Nanobody design against Erysipelothrix acylphosphatase

The target is an acylphosphatase from Erysipelothrix sp., and the binder is a 114-residue nanobody, numbered sequentially rather than by an antibody scheme. All structures here are computed, as is every judgment that a mutation strengthens, weakens or preserves binding; nothing is measured.

Target sequence: MKKLRIYVSGRVQGVGFRYTTYNLAHEIGNLGGLVRNLSDGRVYIEVTGHDIHVTKFLNALETSHSVVAQVDNIEVIEDPDIIVTDKFRIEGY

Starting nanobody: QVQLVESGGGLVQAGGSLRLSCAASGSTLSNRWMGWYRQAPGKQRELVAAITGAGITGYADSVKGRFTLSRDNAKNTVYLQMNSLKPEDTAVYYCNVGYKDSYWGQGTQVTVSS

The predicted pose of the binder on its target:
């Protein structure tokens, strides 16, 4: 079981990135957590799940580029205290 | 164009160890996703170990604690150290780079006898 806090920097707010993140989590499946915008311009993600599933999710985030969205940096922090959830959700549309 | 060459496979007794190598040319492996996959006869190819461009590693439950992925940037090579091998680890092992723009090697056979 992998439990991560993820901070994404770049052109990632107002460009559909939270929705893209939500769809990636559901396409991979068996992931819990959330995605939301931060006031400093970053996107915040919590993700929980099996090791390989979370690793695929991270890779999908690192390669999530579109005409308007660009990931410049991803900071990843392991946190065993994250409460596991059975759903991945979007916060703050 | 990226070219990948896997090596290090062979015949080994159960409980033994092997180290697989994936040497790349045409691009560096740093900052790139890399996955080790395996395929046994009659089965689908499965991801067993991976490293993201940011350097986060992950392992399938069936190999966690026994297999270790590492990189040698000076040799532009990634390794899969496989310890405590079991007959069910018998497969052709493939390395894959780039994920969505993926490049594959030709594979290396690992056979674990009981």
């Amino acid at each position: 079981m992998k439990k991560l806090r993820i901070y994404v920097s770049g052109r990632v707010q107002g460009v559909g990135f939270r929705y893209t993140t939500y769809n990636l989590a559901h396409e991979i499946g068996n992931l819990g957590g959330l995605v939301r915008n931060l006031s400093d311009g970053r996107v915040y993600i919590e993700v929980t799940g099996h090791d390989i599933h979370v690793t695929k999710f991270l890779n999908a985030l690192e390669t999530s580029h579109s005409v308007v969205a660009q990931v410049d940096n991803i900071e990843v922090i392991e946190d065993p205290d994250i409460i596991v959830t059975d759903k991945f959700r979007i916060e703050g549309y | 164009q990226v070219q990948l060459v896997e090596s290090g496979g062979g015949l080994v007794q159960a409980g033994g160890s092997l180290r697989l190598s994936c040497a790349a040319s045409g691009s560096t492996l740093s900052n790139r996703w890399m996955g080790w996959y395996r395929q046994a006869p009659g089965k689908q190819r499965e991801l067993v170990a991976a490293i993201t461009g940011a350097g986060i590693t992950g392992y399938a439950d069936s190999v966690k604690g026994r297999f270790t992925l590492s990189r040698d940037n000076a040799k532009n090579t990634v390794y899969l150290q496989m310890n405590s091998l079991k007959p069910e680890d018998t497969a052709v092992y493939y390395c894959n780079v780039g994920y969505k723009d993926s490049y594959w090697g030709q594979g290396t056979q690992v056979t674990v006898s009981s």

The site centers on the target helix running through D51, I52, T55, K56, L58, N59 and E62, with K2 on a neighboring strand. The nanobody meets it mainly through CDR2, along with W33 in CDR1 and two framework residues: L47 rests against target I52, and K64 forms a salt bridge with target D51. Mutations are always in the binder, and each trial modifies the incumbent, the best design so far.

Trial 1. T52Y and I56V alter CDR2, where T52 lies against target N59 and hydrogen-bonds to E62, and I56 rests on target L58. Predicted binding decreases sharply. The variant has no reliable pose. Tyrosine may be too large to replace threonine's short polar contact, though the two effects cannot be separated.

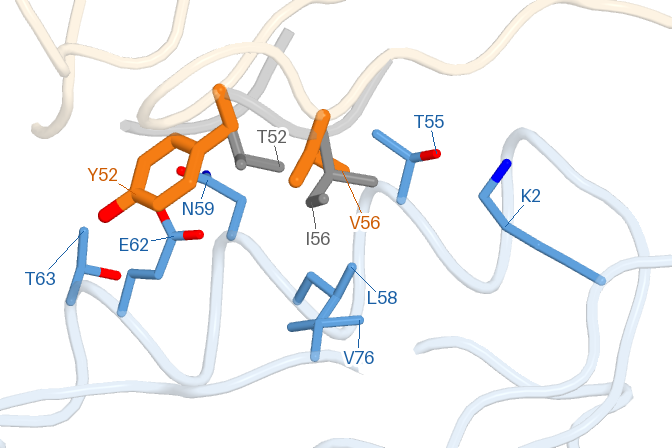
T52Y and I56V overlaid on the incumbent's pose near target L58, N59 and E62, with old side chains gray, new ones orange and target residues blue. Only one of the repeated predictions is pictured each time, with dashes for its possible hydrogen bonds; a bond that most other predictions lack is treated as absent in the text.

Trial 2. W33Y shrinks the CDR1 ring that lies on target N59, and G58A adds a methyl in CDR2 where glycine grazes target D51, I52 and T55. The pair is predicted to be strongly detrimental. Its placement is uncertain; lost ring surface or crowding against the helix could be responsible.

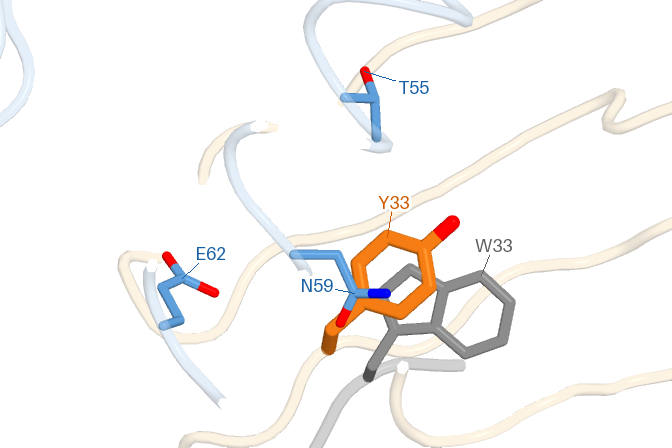
W33Y beside target T55, N59 and E62.

Trial 3. G53V and Y59W enlarge two CDR2 residues whose backbones hydrogen-bond to the target, at E62 and D51 respectively. They render the binder much less potent in the prediction. No dependable pose emerges. Backbone bonds need precise positioning, which either bulkier side chain might disturb.

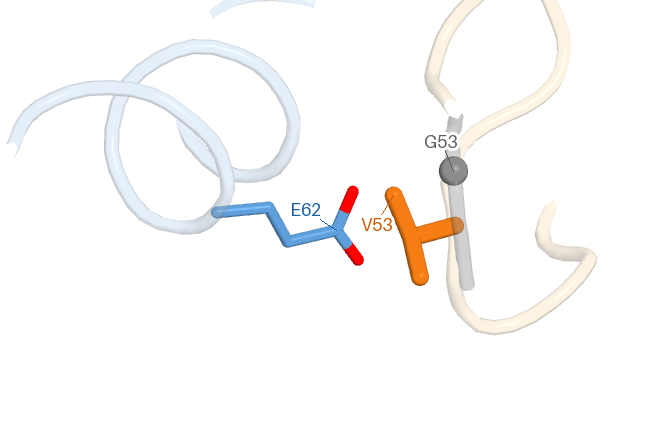
G53V beside target E62.

Trial 4. T52H and G53E replace neighbors that both hydrogen-bond to target E62, with T52 also touching N59. The pair hurts computed binding badly. The complex is not modelled with confidence. A new carboxylate could repel target E62, and histidine may not fit threonine's space.

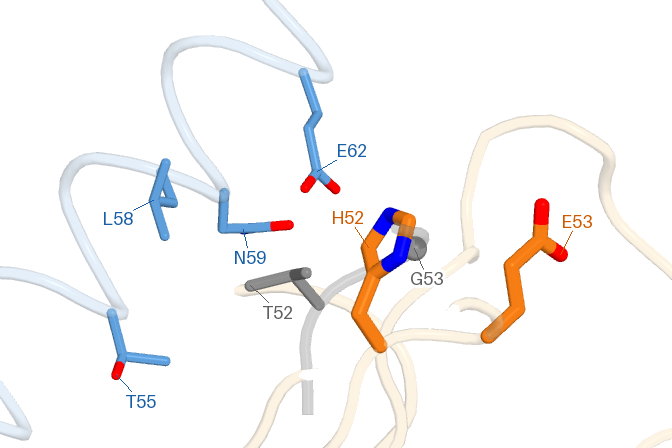
T52H and G53E overlaid on the incumbent's pose, with target T55, L58, N59 and E62.

Trial 5. T57A trims a CDR2 residue whose backbone hydrogen-bonds to target K2. It appears to have essentially no effect on predicted binding. Alanine keeps the same bond, suggesting that the threonine side chain adds little. The incumbent retains T57.

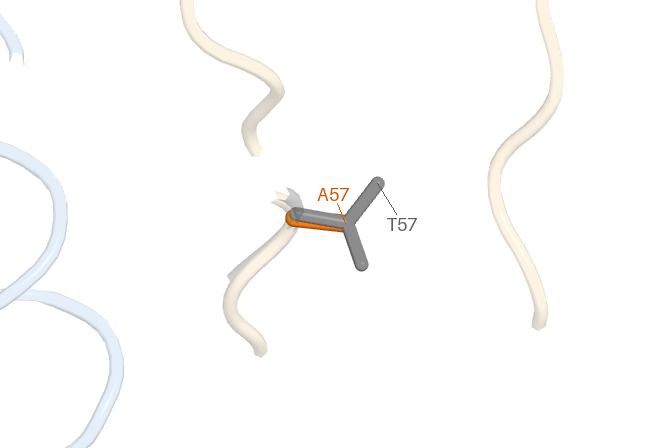
T57A, with no target residue close enough to be drawn.

Trial 6. A54N puts an amide on a CDR2 residue whose backbone bonds to target E62. The predicted effect is highly unfavorable. No clear pose remains, and this time a single mutation is responsible. Asparagine may be too polar for a spot near the target's hydrophobic I74 and V76, or may reshape the loop.

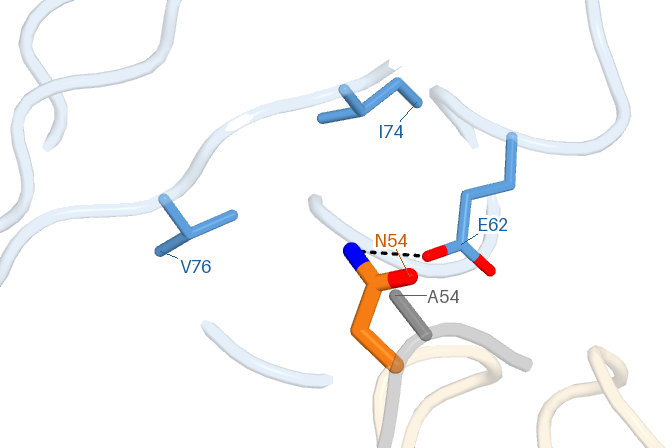
A54N near target E62, I74 and V76.

Trial 7. T52S removes a methyl from the residue touching target N59 and E62, while Y59L replaces an aromatic residue whose backbone bonds to target D51. Modelled binding decreases, and the pose is unreliable. Both groups that made hydrogen bonds are still present, so the loss may lie in the packing that holds them in place.

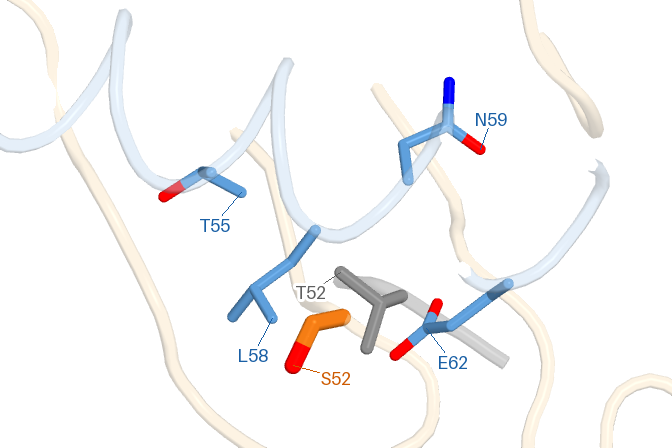
T52S among target T55, L58, N59 and E62.

Trial 8. A50D adds a charge at the start of CDR2, where alanine brushes target T55, and T57Q lengthens the residue backbone-bonded to target K2. For predicted binding, the pair is very detrimental. Without a trustworthy pose the cause is open, but burying aspartate near target I52 would probably be costly.

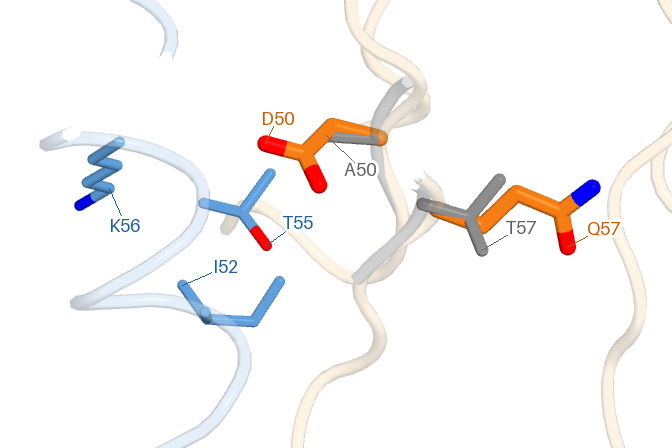
A50D and T57Q overlaid on the incumbent's pose, with target I52, T55 and K56.

Trial 9. W33R exchanges the ring on target N59 for a flexible cation, and Y99P replaces a CDR3 tyrosine that only skims that same residue. The binder is predicted to become far less potent. Its position on the target is unresolved. Arginine could be repelled by target K56, while proline could distort CDR3.

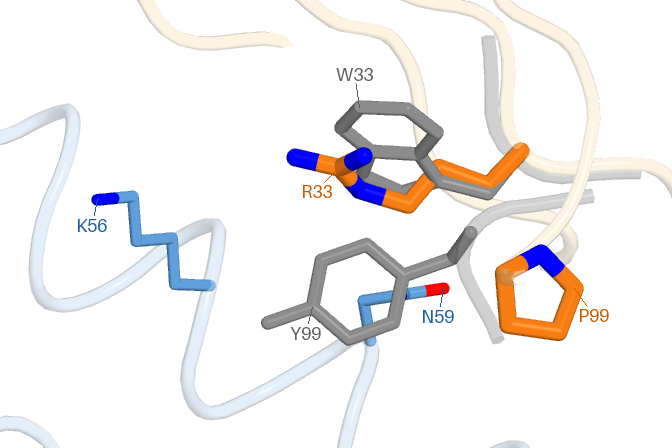
W33R and Y99P overlaid on the incumbent's pose, with target K56 and N59.

Trial 10. G53S adds a small side chain where the backbone bonds to target E62, and Y99H changes the ring lightly touching target N59. Together they hurt predicted binding and leave the pose in doubt. The CDR2 turn may need glycine's conformational freedom, although histidine could also contribute.

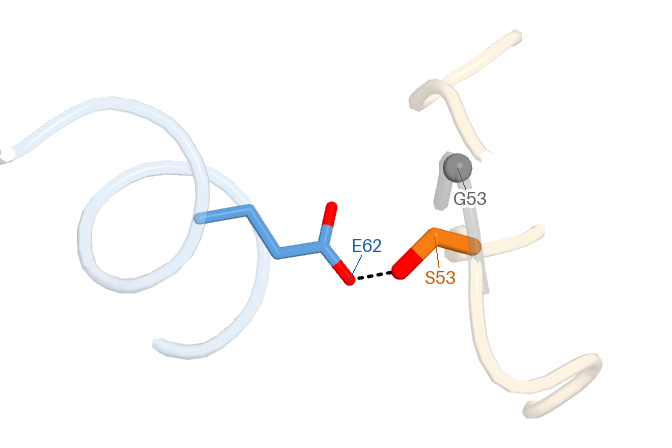
G53S beside target E62.

Trial 11. W33R again replaces the ring on target N59, now with G58V at the glycine skirting target D51, I52 and T55. The pair appears to impair modelled binding. No convincing pose results, plausibly because one mutation removes a flat packing surface and the other adds bulk close to the helix.

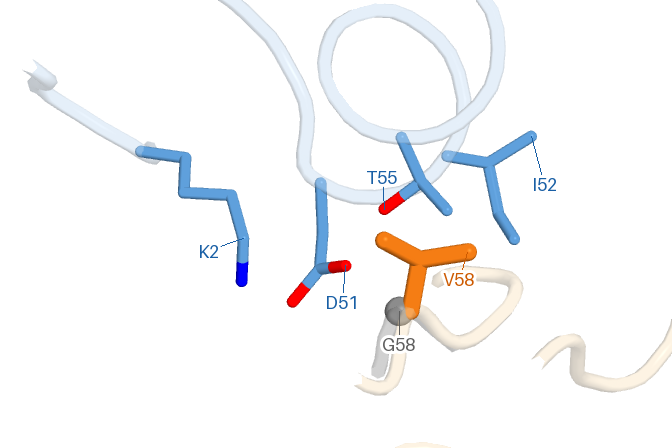
G58V overlaid on the incumbent's pose, with target K2, D51, I52 and T55.

Trial 12. I56V shortens the side chain on target L58, and Y99E replaces the tyrosine at the edge of target N59. The predicted effect is favorable, and both mutations enter the incumbent. V56 still contacts target L58, while E99 gains a hydrogen bond to N59. A carboxylate suits that amide and may explain the gain, but neither mutation is tested alone. Valine's acceptance here points to T52Y as the likelier problem in trial 1.

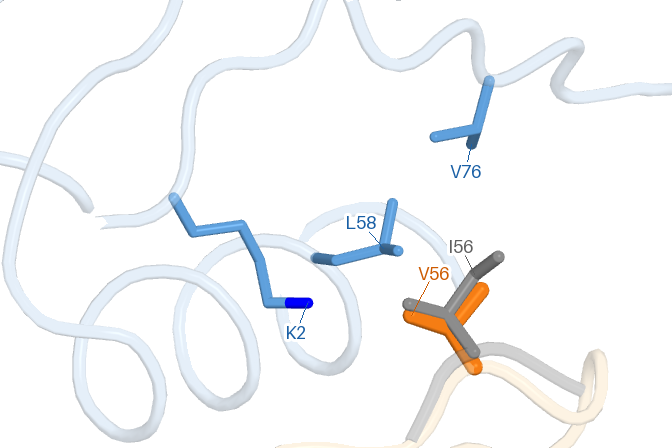
I56V near target K2, L58 and V76.

Trial 13. W33R removes a ring that now spans target T55, K56 and N59, and A54T adds a branched polar side chain where the backbone bonds to target E62. Computed binding decreases steeply, with no secure pose. W33R has now lost with three different partners, which casts suspicion on arginine without clearing threonine.

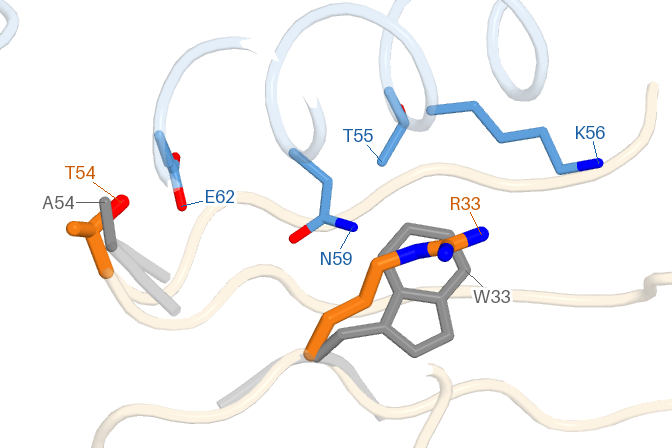
W33R and A54T overlaid on the incumbent's pose, with target T55, K56, N59 and E62.

Trial 14. G58S adds a side chain where glycine grazes target D51, I52 and T55, and E99Y replaces the glutamate bonded to target N59 with the original tyrosine. This is predicted to be severely detrimental. The pose is uncertain. Since the starting design docks with Y99, serine crowding the helix may be compounding the loss of glutamate's bond.

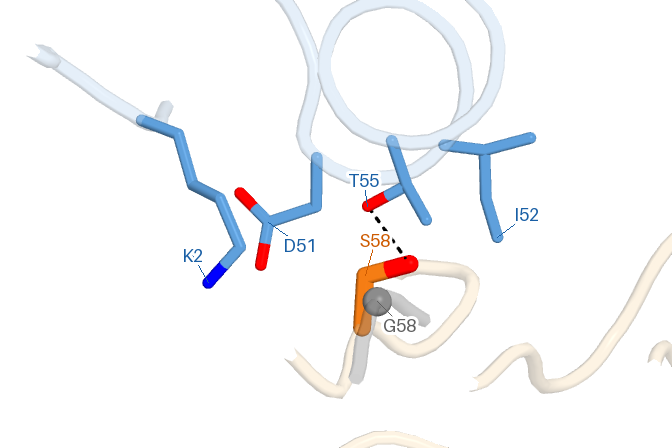
G58S near target K2, D51, I52 and T55.

Trial 15. A50P replaces the alanine in slight contact with target T55. It renders the binder much more potent in the prediction and is carried forward. P50 packs against target I52 and T55. Nearby, binder T52 shifts its packing from target N59 to T55, and binder V56 reaches target V76. The nonpolar ring probably fills a gap and settles CDR2 against the helix, in a space that would poorly suit aspartate.

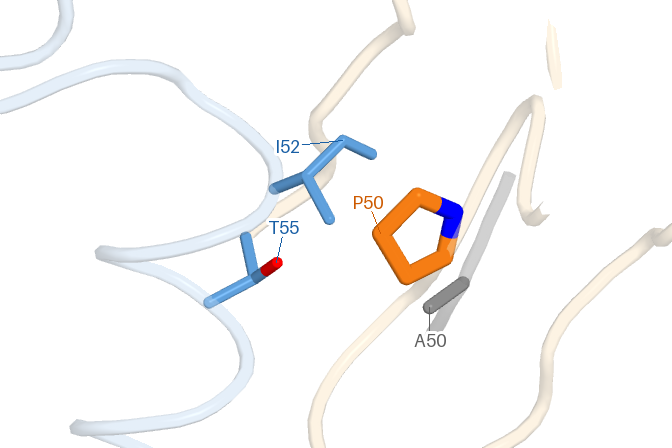
A50P beside target I52 and T55.

Trial 16. L29I changes a CDR1 residue with no persistent target contact, and A54V enlarges the residue backbone-bonded to target E62. The pair helps predicted binding and joins the incumbent. V54 keeps that bond and adds packing against target L58 and E62, while I29 still makes no lasting contact. Valine is the likelier contributor, though it is not isolated. A preference for nonpolar surface here would also fit the asparagine and threonine results.

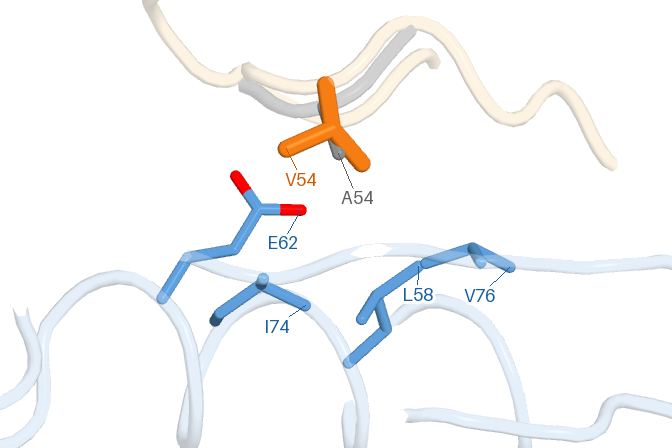
A54V among target L58, E62, I74 and V76.

Trial 17. W33F shrinks the ring covering target T55, K56 and N59, and T57W adds bulk where the backbone bonds to target K2. The pair appears to impair predicted binding greatly. No firm pose is found. Phenylalanine may cover too little of the helix, or the new tryptophan may displace CDR2.

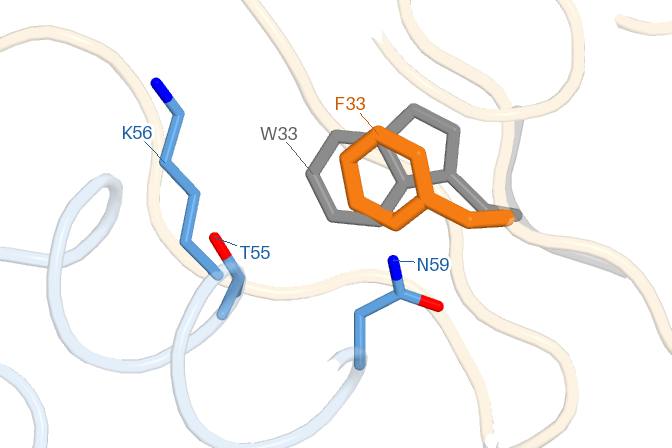
W33F overlaid on the incumbent's pose, with target T55, K56 and N59.

The best design comes from trial 16 and carries L29I, A50P, A54V, I56V and Y99E. It is predicted to bind far better than the starting nanobody, with a confidently modelled interface.

Final sequence: QVQLVESGGGLVQAGGSLRLSCAASGSTISNRWMGWYRQAPGKQRELVAPITGVGVTGYADSVKGRFTLSRDNAKNTVYLQMNSLKPEDTAVYYCNVGEKDSYWGQGTQVTVSS

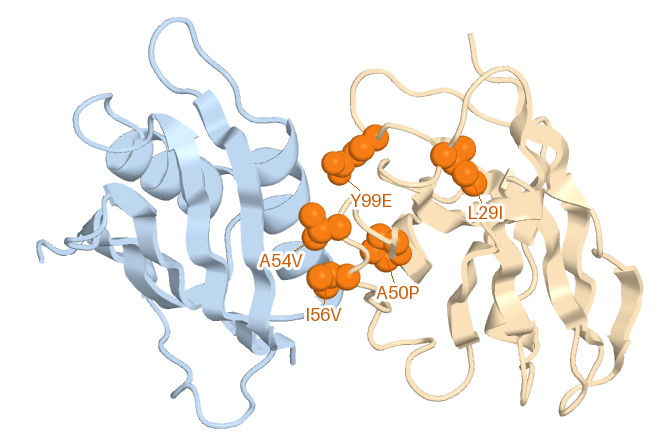
The final complex, with the target pale blue, the binder pale orange and side chains that differ from the start as orange spheres.

The predictions favor a CDR2 that fits closely along the target helix, with compact nonpolar side chains. Binder P50, the one individually demonstrated gain, covers target I52 and T55, with framework L47 also on that isoleucine. Binder V54 and V56 share target L58, and V56 extends to V76.

Polar contacts surround this packing. Target E62 takes hydrogen bonds from binder T52 and the backbone at positions 53 and 54. Target K2 and D51 pair with the backbone at binder positions 57 and 59, and D51 also with binder K64. Binder W33 lies across target T55, K56 and N59, while binder E99 accepts a bond from that asparagine.

The predictions argue for keeping binder W33, T52, G53, G58 and Y59, although every substitution there comes paired with another. They disfavor polar side chains at binder position 54, most clearly asparagine, and probably acids at 50 and 53. Position 57 tolerates alanine, while larger residues there appear only in designs predicted to bind much worse.